An arginine on a loop of the target, a DUF1993 domain-containing protein, meets both hydrophobic and acidic side chains of the starting design, an 84-residue minibinder. The rest of the site is a partly hydrophobic helical face bordered by loops.

Target sequence: MSMTMHAASAALYGRMLRNLLTWLDKAEAHAVAKGFPSANYLVMRLAPDMLPFSQQVVVACEIARMGVARLGGLDLPPWTGKDDSLQVLRERVQDAISWITGVAPLQLADSAGMEIVLPQRKGDPLHFNGESFLQRWALPNFFFHATTTYALLRHAGVDLGKADFLGSIDKD

Starting binder: GMSLRMQVLDELMIFFFDEPEPISYETIMEIEVALEDEDDAIELIEKVIQSVKENNPEDDEDAQELIKALEKAKALVEEHKRNR

The two are predicted to dock like this:
């Protein structure tokens, strides 16, 4: 069976965001063991001109949610929490997983050829179909922020390795 | 078609994804919530536009790009209200 749009988007995002939850759990345990408030993670930046940790998590969730909503022609409920603690960020990730994995494969079945037009800050809008949107914009962008999230926690001394990033790879 | 919420988010989230300036994620969230009432959303967007103008020089390209996007978002809300 060839890869479906759902497998390449909603299912992939759900699995990766579940991995991210485990990184947050390890980060909390690390903060407790070292004796610092886990809120200190929220403001960490990989470089002075990059988004802080809290916003890296938020953007990863929003790229995933908005991408799936666009492919399915779905309305997206707003997140109403304040992203000011590791626990609330964990709740945001759980909320994103729940919404994304609640999207049925049939709802995305015809999205590969769907026209996608994205505005840019400068210049003409970008044009894709659903498949090229995922391949060229949404997935690379999601993994950029997910990887940056991982890297910030690893830099902070959280006991993360490649296995934590990949998660369970032998099922299915 | 995309919902009004998705259309507004398309115009505004590009400023958040790259850098936090000139608009914060919290401000985008406030606009998103305000979309439940078109008049409230229009009023909030106008206040945000005015704040950007007051806090940035007129020749600041990034601020002008944001003002254009906010004006587009406002126009989307206005059109939605007229077509309701």
């Amino acid at each position: 069976m060839s890869m479906t749009m759902h497998a390449a988007s909603a299912a992939l995002y759900g699995r990766m965001l579940r991995n991210l939850l485990t990184w947050l759990d390890k980060a909390e345990a690390h903060a407790v063991a070292k004796g610092f408030p886990s809120a200190n993670y929220l403001v960490m930046r990989l470089a002075p001109d990059m988004l802080p940790f809290s916003q890296q998590v938020v953007v990863a969730c929003e790229i995933a949610r908005m991408g799936v909503a666009r492919l399915g022609g779905l309305d997206l409920p707003p997140w109403t929490g304040k992203d000011d603690s590791l626990q609330v960020l964990r709740e945001r990730v759980q909320d994103a997983i729940s919404w994304i994995t609640g999207v049925a494969p049939l709802q995305l079945a015809d999205s590969a050829g769907m026209e996608i037009v994205l505005p840019q800050r400068k210049g003409d809008p970008l044009h894709f179909n659903g498949e090229s949107f995922l391949q060229r914009w949404a997935l690379p962008n999601f993994f950029f922020h997910a990887t940056t999230t991982y890297a910030l926690l690893r830099h902070a001394g959280v006991d993360l390795g490649k296995a934590d990033f990949l998660g369970s790879i032998d099922k299915d | 078609g995309m919902s009004l919420r998705m259309q507004v988010l398309d115009e505004l989230m590009i400023f958040f994804f790259d850098e936090p300036e000139p608009i914060s994620y919290e401000t985008i969230m406030e606009i998103e919530v305000a979309l439940e009432d078109e008049d409230d959303a229009i009023e909030l967007i106008e206040k945000v536009i005015q704040s950007v103008k007051e806090n940035n020089p007129e020749d600041d390209e990034d601020a002008q790009e944001l003002i254009k996007a906010l004006e587009k978002a406002k126009a989307l809300v206005e059109e939605h209200k007229r077509n309701r």

All structures and all effects of edits are computed predictions, not measurements. Each candidate is made from, and compared with, the best binder so far, called the parent.

## Candidate 1: D10E

D10, in the binder's first helix, forms a salt bridge with target R70 and touches target P119. The D10E variant is predicted to be about as good a binder as the parent, which stays. Glutamate gives up P119 but still pairs with R70, suggesting that either length of acid serves.

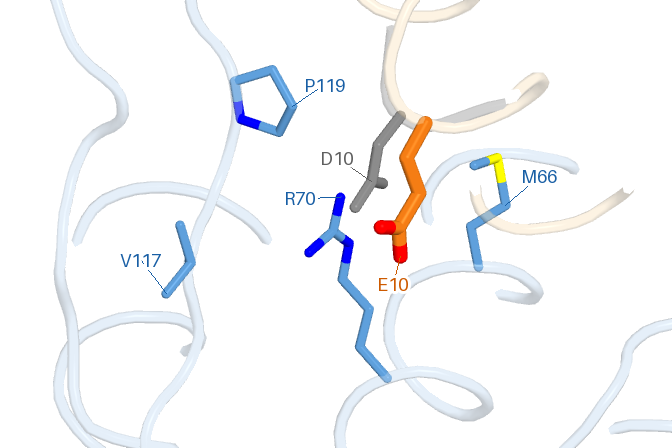
D10E near target R70 and P119, with the old side chain gray, the new one orange and target residues blue. These views use one predicted model apiece and draw its polar contacts as dashes; the text follows the consensus of the predictions, so the two can differ.

## Candidate 2: I14P

Binder I14, also in helix 1, rests against target Q120 and R121. In the prediction, the I14P variant may well bind more tightly than the parent, and it is carried forward. Proline keeps both contacts. Binder F16, D18 and E19 gain contacts with target L51, R121 and Q56 respectively, while binder E65 loses its salt bridges. Proline's constrained backbone may settle the end of the helix favorably.

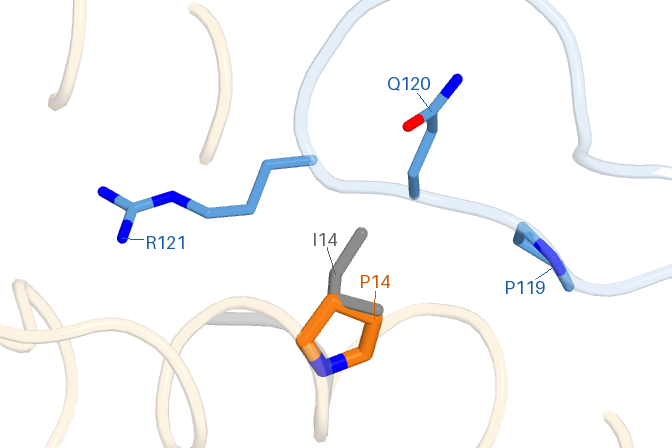
I14P beside target P119, Q120 and R121.

## Candidate 3: D37N

D37 sits in a binder loop and makes no lasting contact with the target. For predicted binding, D37N leaves the design on par with the parent and is not kept. Asparagine also stays clear of the target, probably why the lost charge matters little.

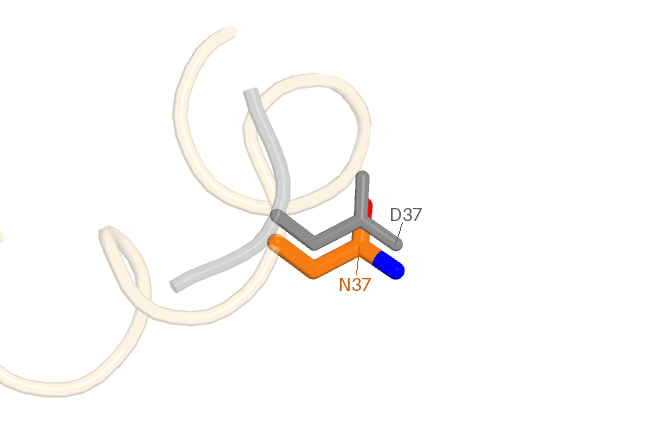
D37N, with no target residue near enough to draw.

## Candidate 4: R5K

Binder R5, early in helix 1, forms a salt bridge with target D75. The R5K variant is modelled as roughly the parent's equal, so arginine stays. Lysine hydrogen-bonds to the backbone of target L76 instead, which may compensate for the bridge.

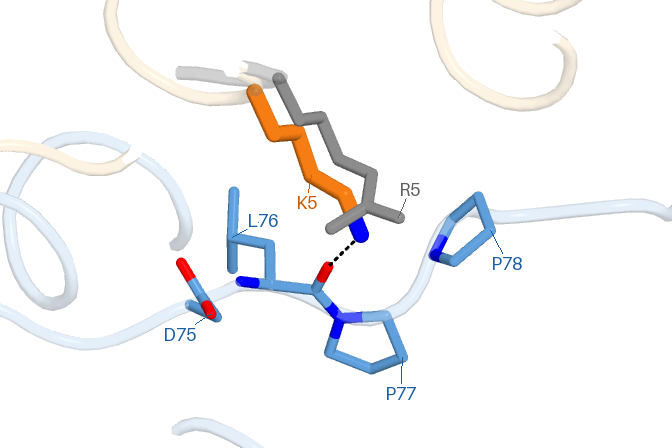
R5K beside target D75, L76, P77 and P78.

## Candidate 5: E11K and F16R

In helix 1, binder E11 touches target P119, and binder F16 nestles against target L51, Q55, V58 and V59. The double variant is expected to bind far less tightly than the parent and is dropped. No reliable pose emerges, so its contacts are unknown. Placing a charge on a largely hydrophobic patch is a plausible cause, but the charge reversal at position 11 could also contribute.

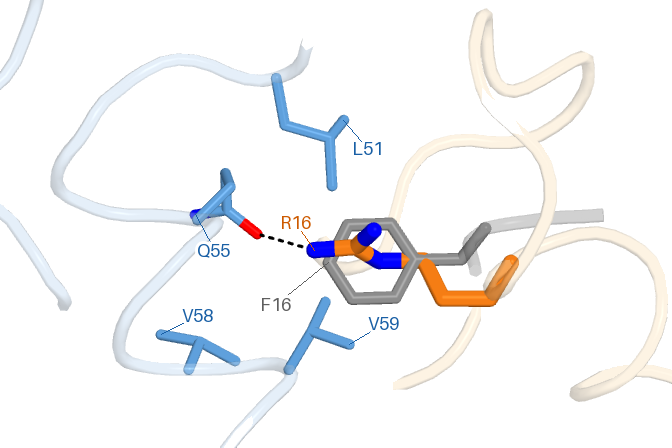
F16R with target L51, Q55, V58 and V59.

## Candidate 6: E61Q

Binder E61, in helix 4, lies against target K122 and forms a salt bridge with it. E61Q leaves computed binding level with that of the parent, which is retained. Glutamine holds no steady contact, so this bridge seems to add little, as is common for exposed ion pairs.

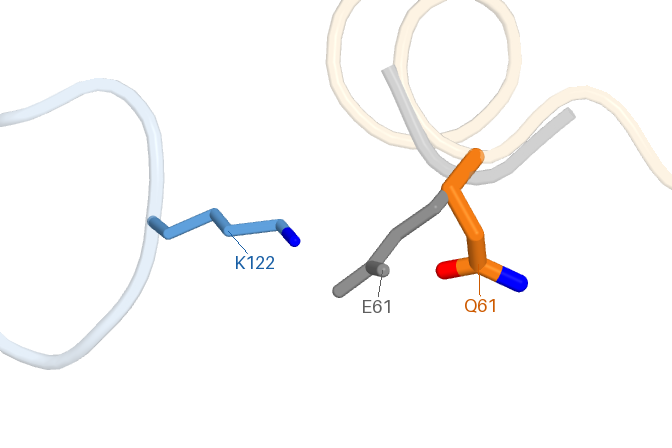
E61Q near target K122.

## Candidate 7: R5E and Y25V

Binder R5 pairs with target D75. Binder Y25, in helix 2, lies against target V58, E62 and R92, hydrogen-bonding to the last. The variant is predicted to be a much worse binder than the parent and is discarded. It cannot be placed on the target with confidence. Glutamate may repel D75, and valine lacks tyrosine's reach and hydroxyl, but the two effects cannot be separated.

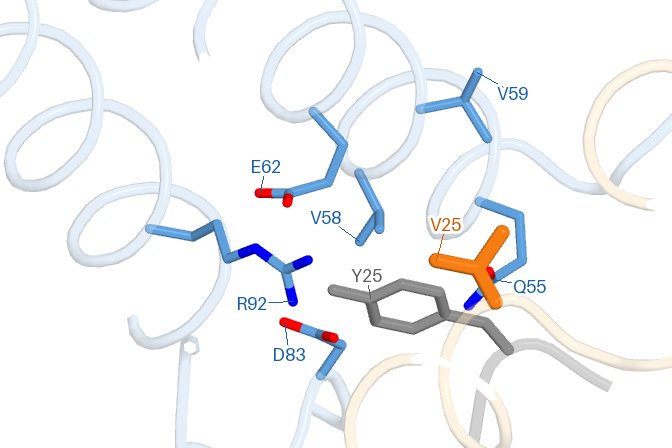
Y25V with target residues including V58, E62 and R92.

## Candidate 8: P14Y and E19I

Binder P14 touches target Q120 and R121. E19, in the binder loop after helix 1, touches target M50 and L51 and hydrogen-bonds to target Q56 and the L51 backbone. As modelled, this variant may well bind less tightly than the parent, and neither edit is kept. Tyrosine meets target L118, P119 and W137, bonding to the P119 backbone, while isoleucine meets target D49 and L51. Losing proline's constraint, glutamate's hydrogen bonds or both may outweigh these gains.

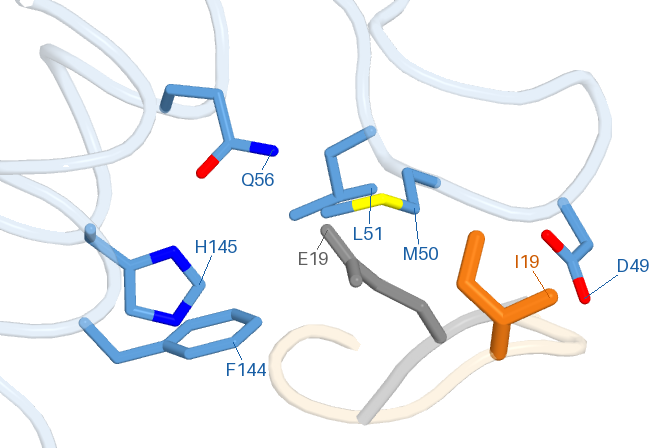
E19I near target D49, M50, L51 and Q56.

## Candidate 9: R5M

Binder R5 offers its positive charge to target D75. In terms of predicted binding, R5M makes the design inferior to the parent and is set aside. Methionine lies on target L76 and P78 but forms no salt bridge. Since lysine is tolerated, this position appears to favor a positive, hydrogen-bonding side chain.

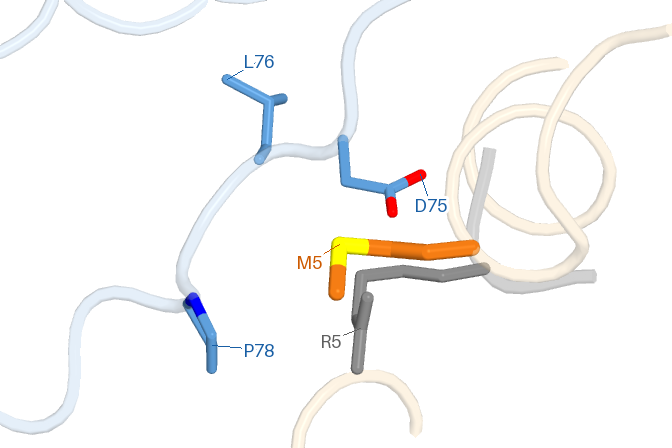
R5M beside target D75, L76 and P78.

## Candidate 10: E61D

Binder E61 pairs with target K122. The E61D variant is computed to bind about as well as the parent, which stays. The shorter aspartate only grazes K122, again suggesting that this bridge is dispensable.

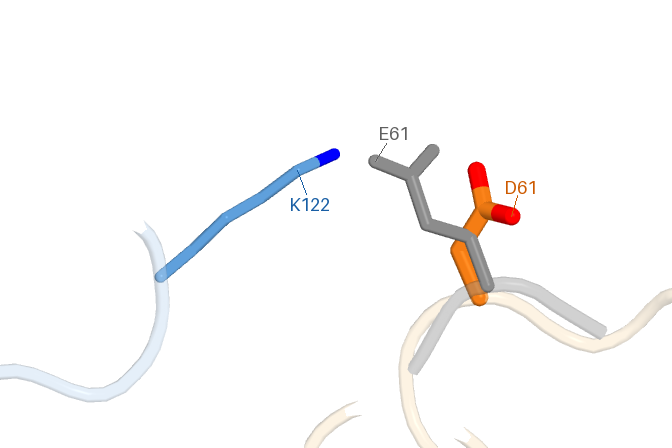
E61D near target K122.

## Candidate 11: D18W and Y25W

Binder D18, at the end of helix 1, touches target R121, while binder Y25 contacts target V58, E62 and R92. The variant is expected to bind less tightly than the parent and is not adopted. Binder W18 still touches R121, and W25 meets target Q55, V58 and E62 but loses R92. The missing hydrogen bond to R92 may be responsible, as may the removal of an acid beside R121.

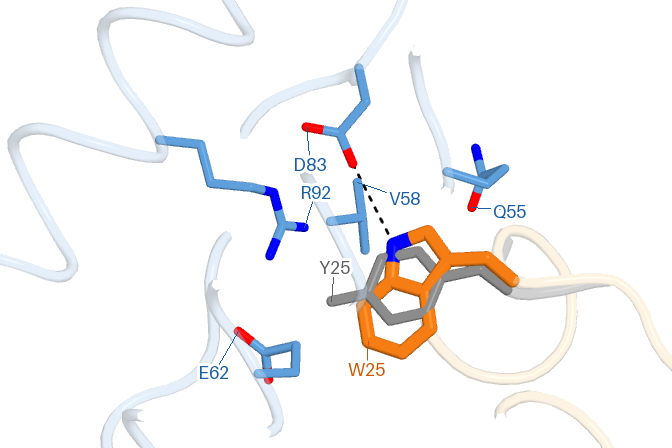
Y25W among target Q55, V58, E62 and R92.

## Candidate 12: F15Y

Binder F15, in helix 1, leans on target R121. By prediction, F15Y makes the binder inferior to the parent, so phenylalanine stays. Tyrosine keeps the contact and adds a hydrogen bond to the R121 backbone, so the contacts do not explain the decline.

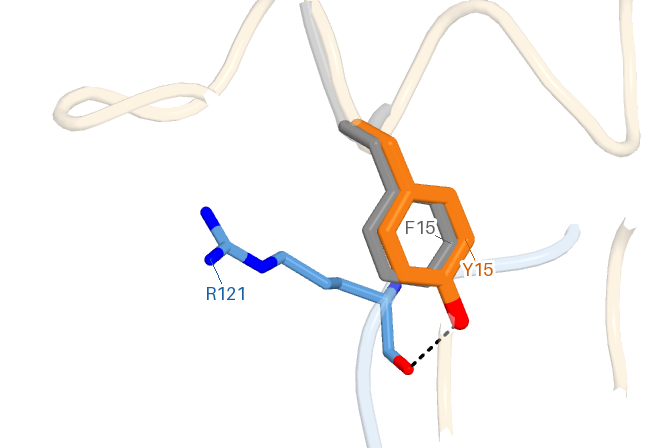
F15Y beside target R121.

## Candidate 13: P14T

Binder P14 sits against target Q120 and R121. The P14T variant is modelled as a worse binder than the parent and is dropped. Threonine only brushes target P119, Q120 and R121, consistent with proline's shape suiting this loop better.

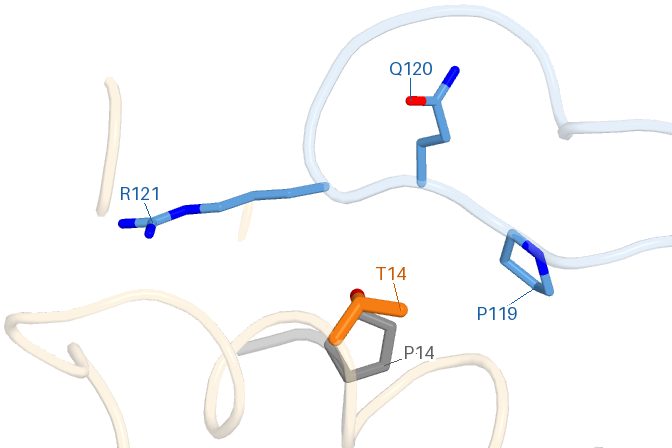
P14T near target P119, Q120 and R121.

## Candidate 14: E32I

Binder E32, in helix 2, rests on target P78. Taken alone, E32I is predicted to give far tighter binding, and this variant becomes the parent. Isoleucine stays on P78, now joined by binder R5 and M29, and binder Y25 gains a hydrogen bond to target E62. A hydrophobic side chain probably suits the nonpolar proline ring better than a charged one.

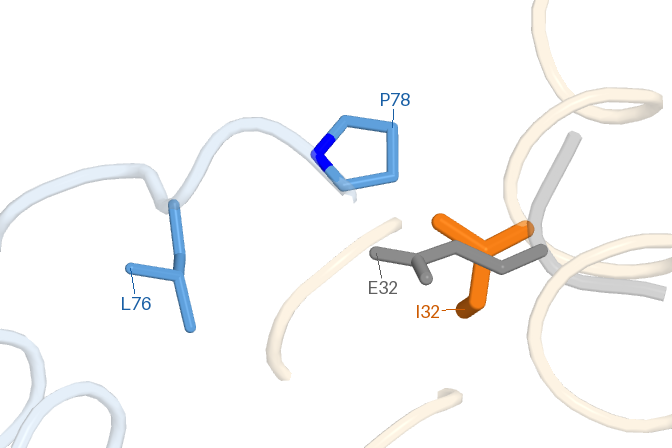
E32I beside target L76 and P78.

## Candidate 15: F15L

In the new parent, binder F15 still touches target R121. F15L puts the binder on par with the parent in predicted binding and is not kept. The pose shifts: leucine meets target I63, M66 and W137, and its backbone bonds to target N141. Binder F16 meanwhile leaves target Q55, V58 and V59 for L118, so gains and losses may cancel.

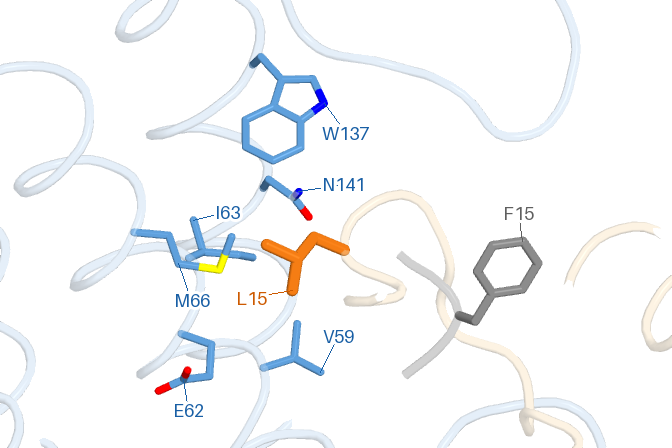
F15L, with the old binder laid onto the new pose, near target I63, M66, W137 and N141.

## Candidate 16: P20L and P22L

Both prolines lie in the binder loop between helices 1 and 2. The P20 backbone hydrogen-bonds to target R121, which P22 only skims. The double variant is predicted to be a better binder than the parent and replaces it. Binder L20 lies against R121, while L22 has no consistent target contact. Binder D18 and E21 gain salt bridges to target R121 and R45 respectively, and binder E19 reaches target H145. A freer loop may position these acids better, though neither edit can be credited alone.

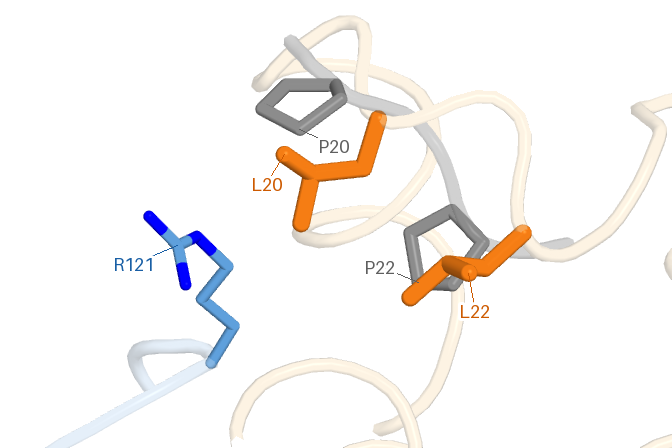
P20L and P22L near target R121.

## Final design and what the target favors

The best design carries I14P, P20L, P22L and E32I. It is predicted to bind far better than the start, with a confidently modelled interface.

Final binder: GMSLRMQVLDELMPFFFDELELISYETIMEIIVALEDEDDAIELIEKVIQSVKENNPEDDEDAQELIKALEKAKALVEEHKRNR

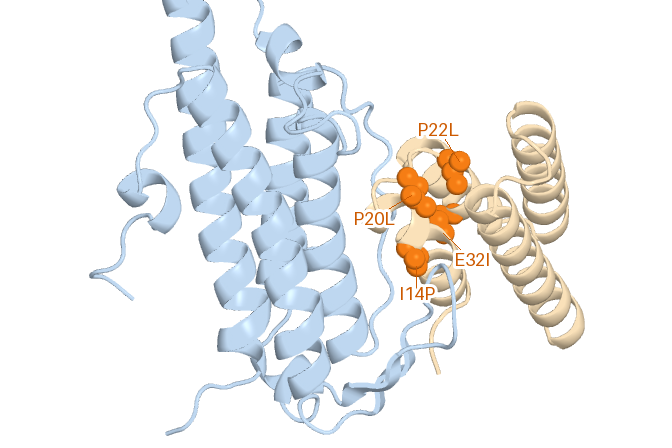
The final complex, with the target pale blue, the binder pale orange and side chains that differ from the start as orange spheres.

The predictions favor a hydrophobic center, with binder M13, F16, F17 and Y25 covering the target's helical face around V58, V59 and M66, although M13 and F17 are never varied. The largest gain from one edit comes from isoleucine at binder position 32, against target P78. Near target R121, they favor binder P14, with phenylalanine or leucine at 15 and the leucine pair at 20 and 22.

Around this center, they favor a positive side chain at binder position 5, near target D75. The best design also keeps acids at 10, 18 and 21, facing target R70, R121 and R45, and a hydrogen-bonding glutamate at 19. Binder positions 37 and 61 tolerate the conservative edits tried.

The predictions argue against R5M, P14T and F15Y individually. Replacing binder F16, E19 or Y25 also looks risky, though that evidence comes only from paired edits.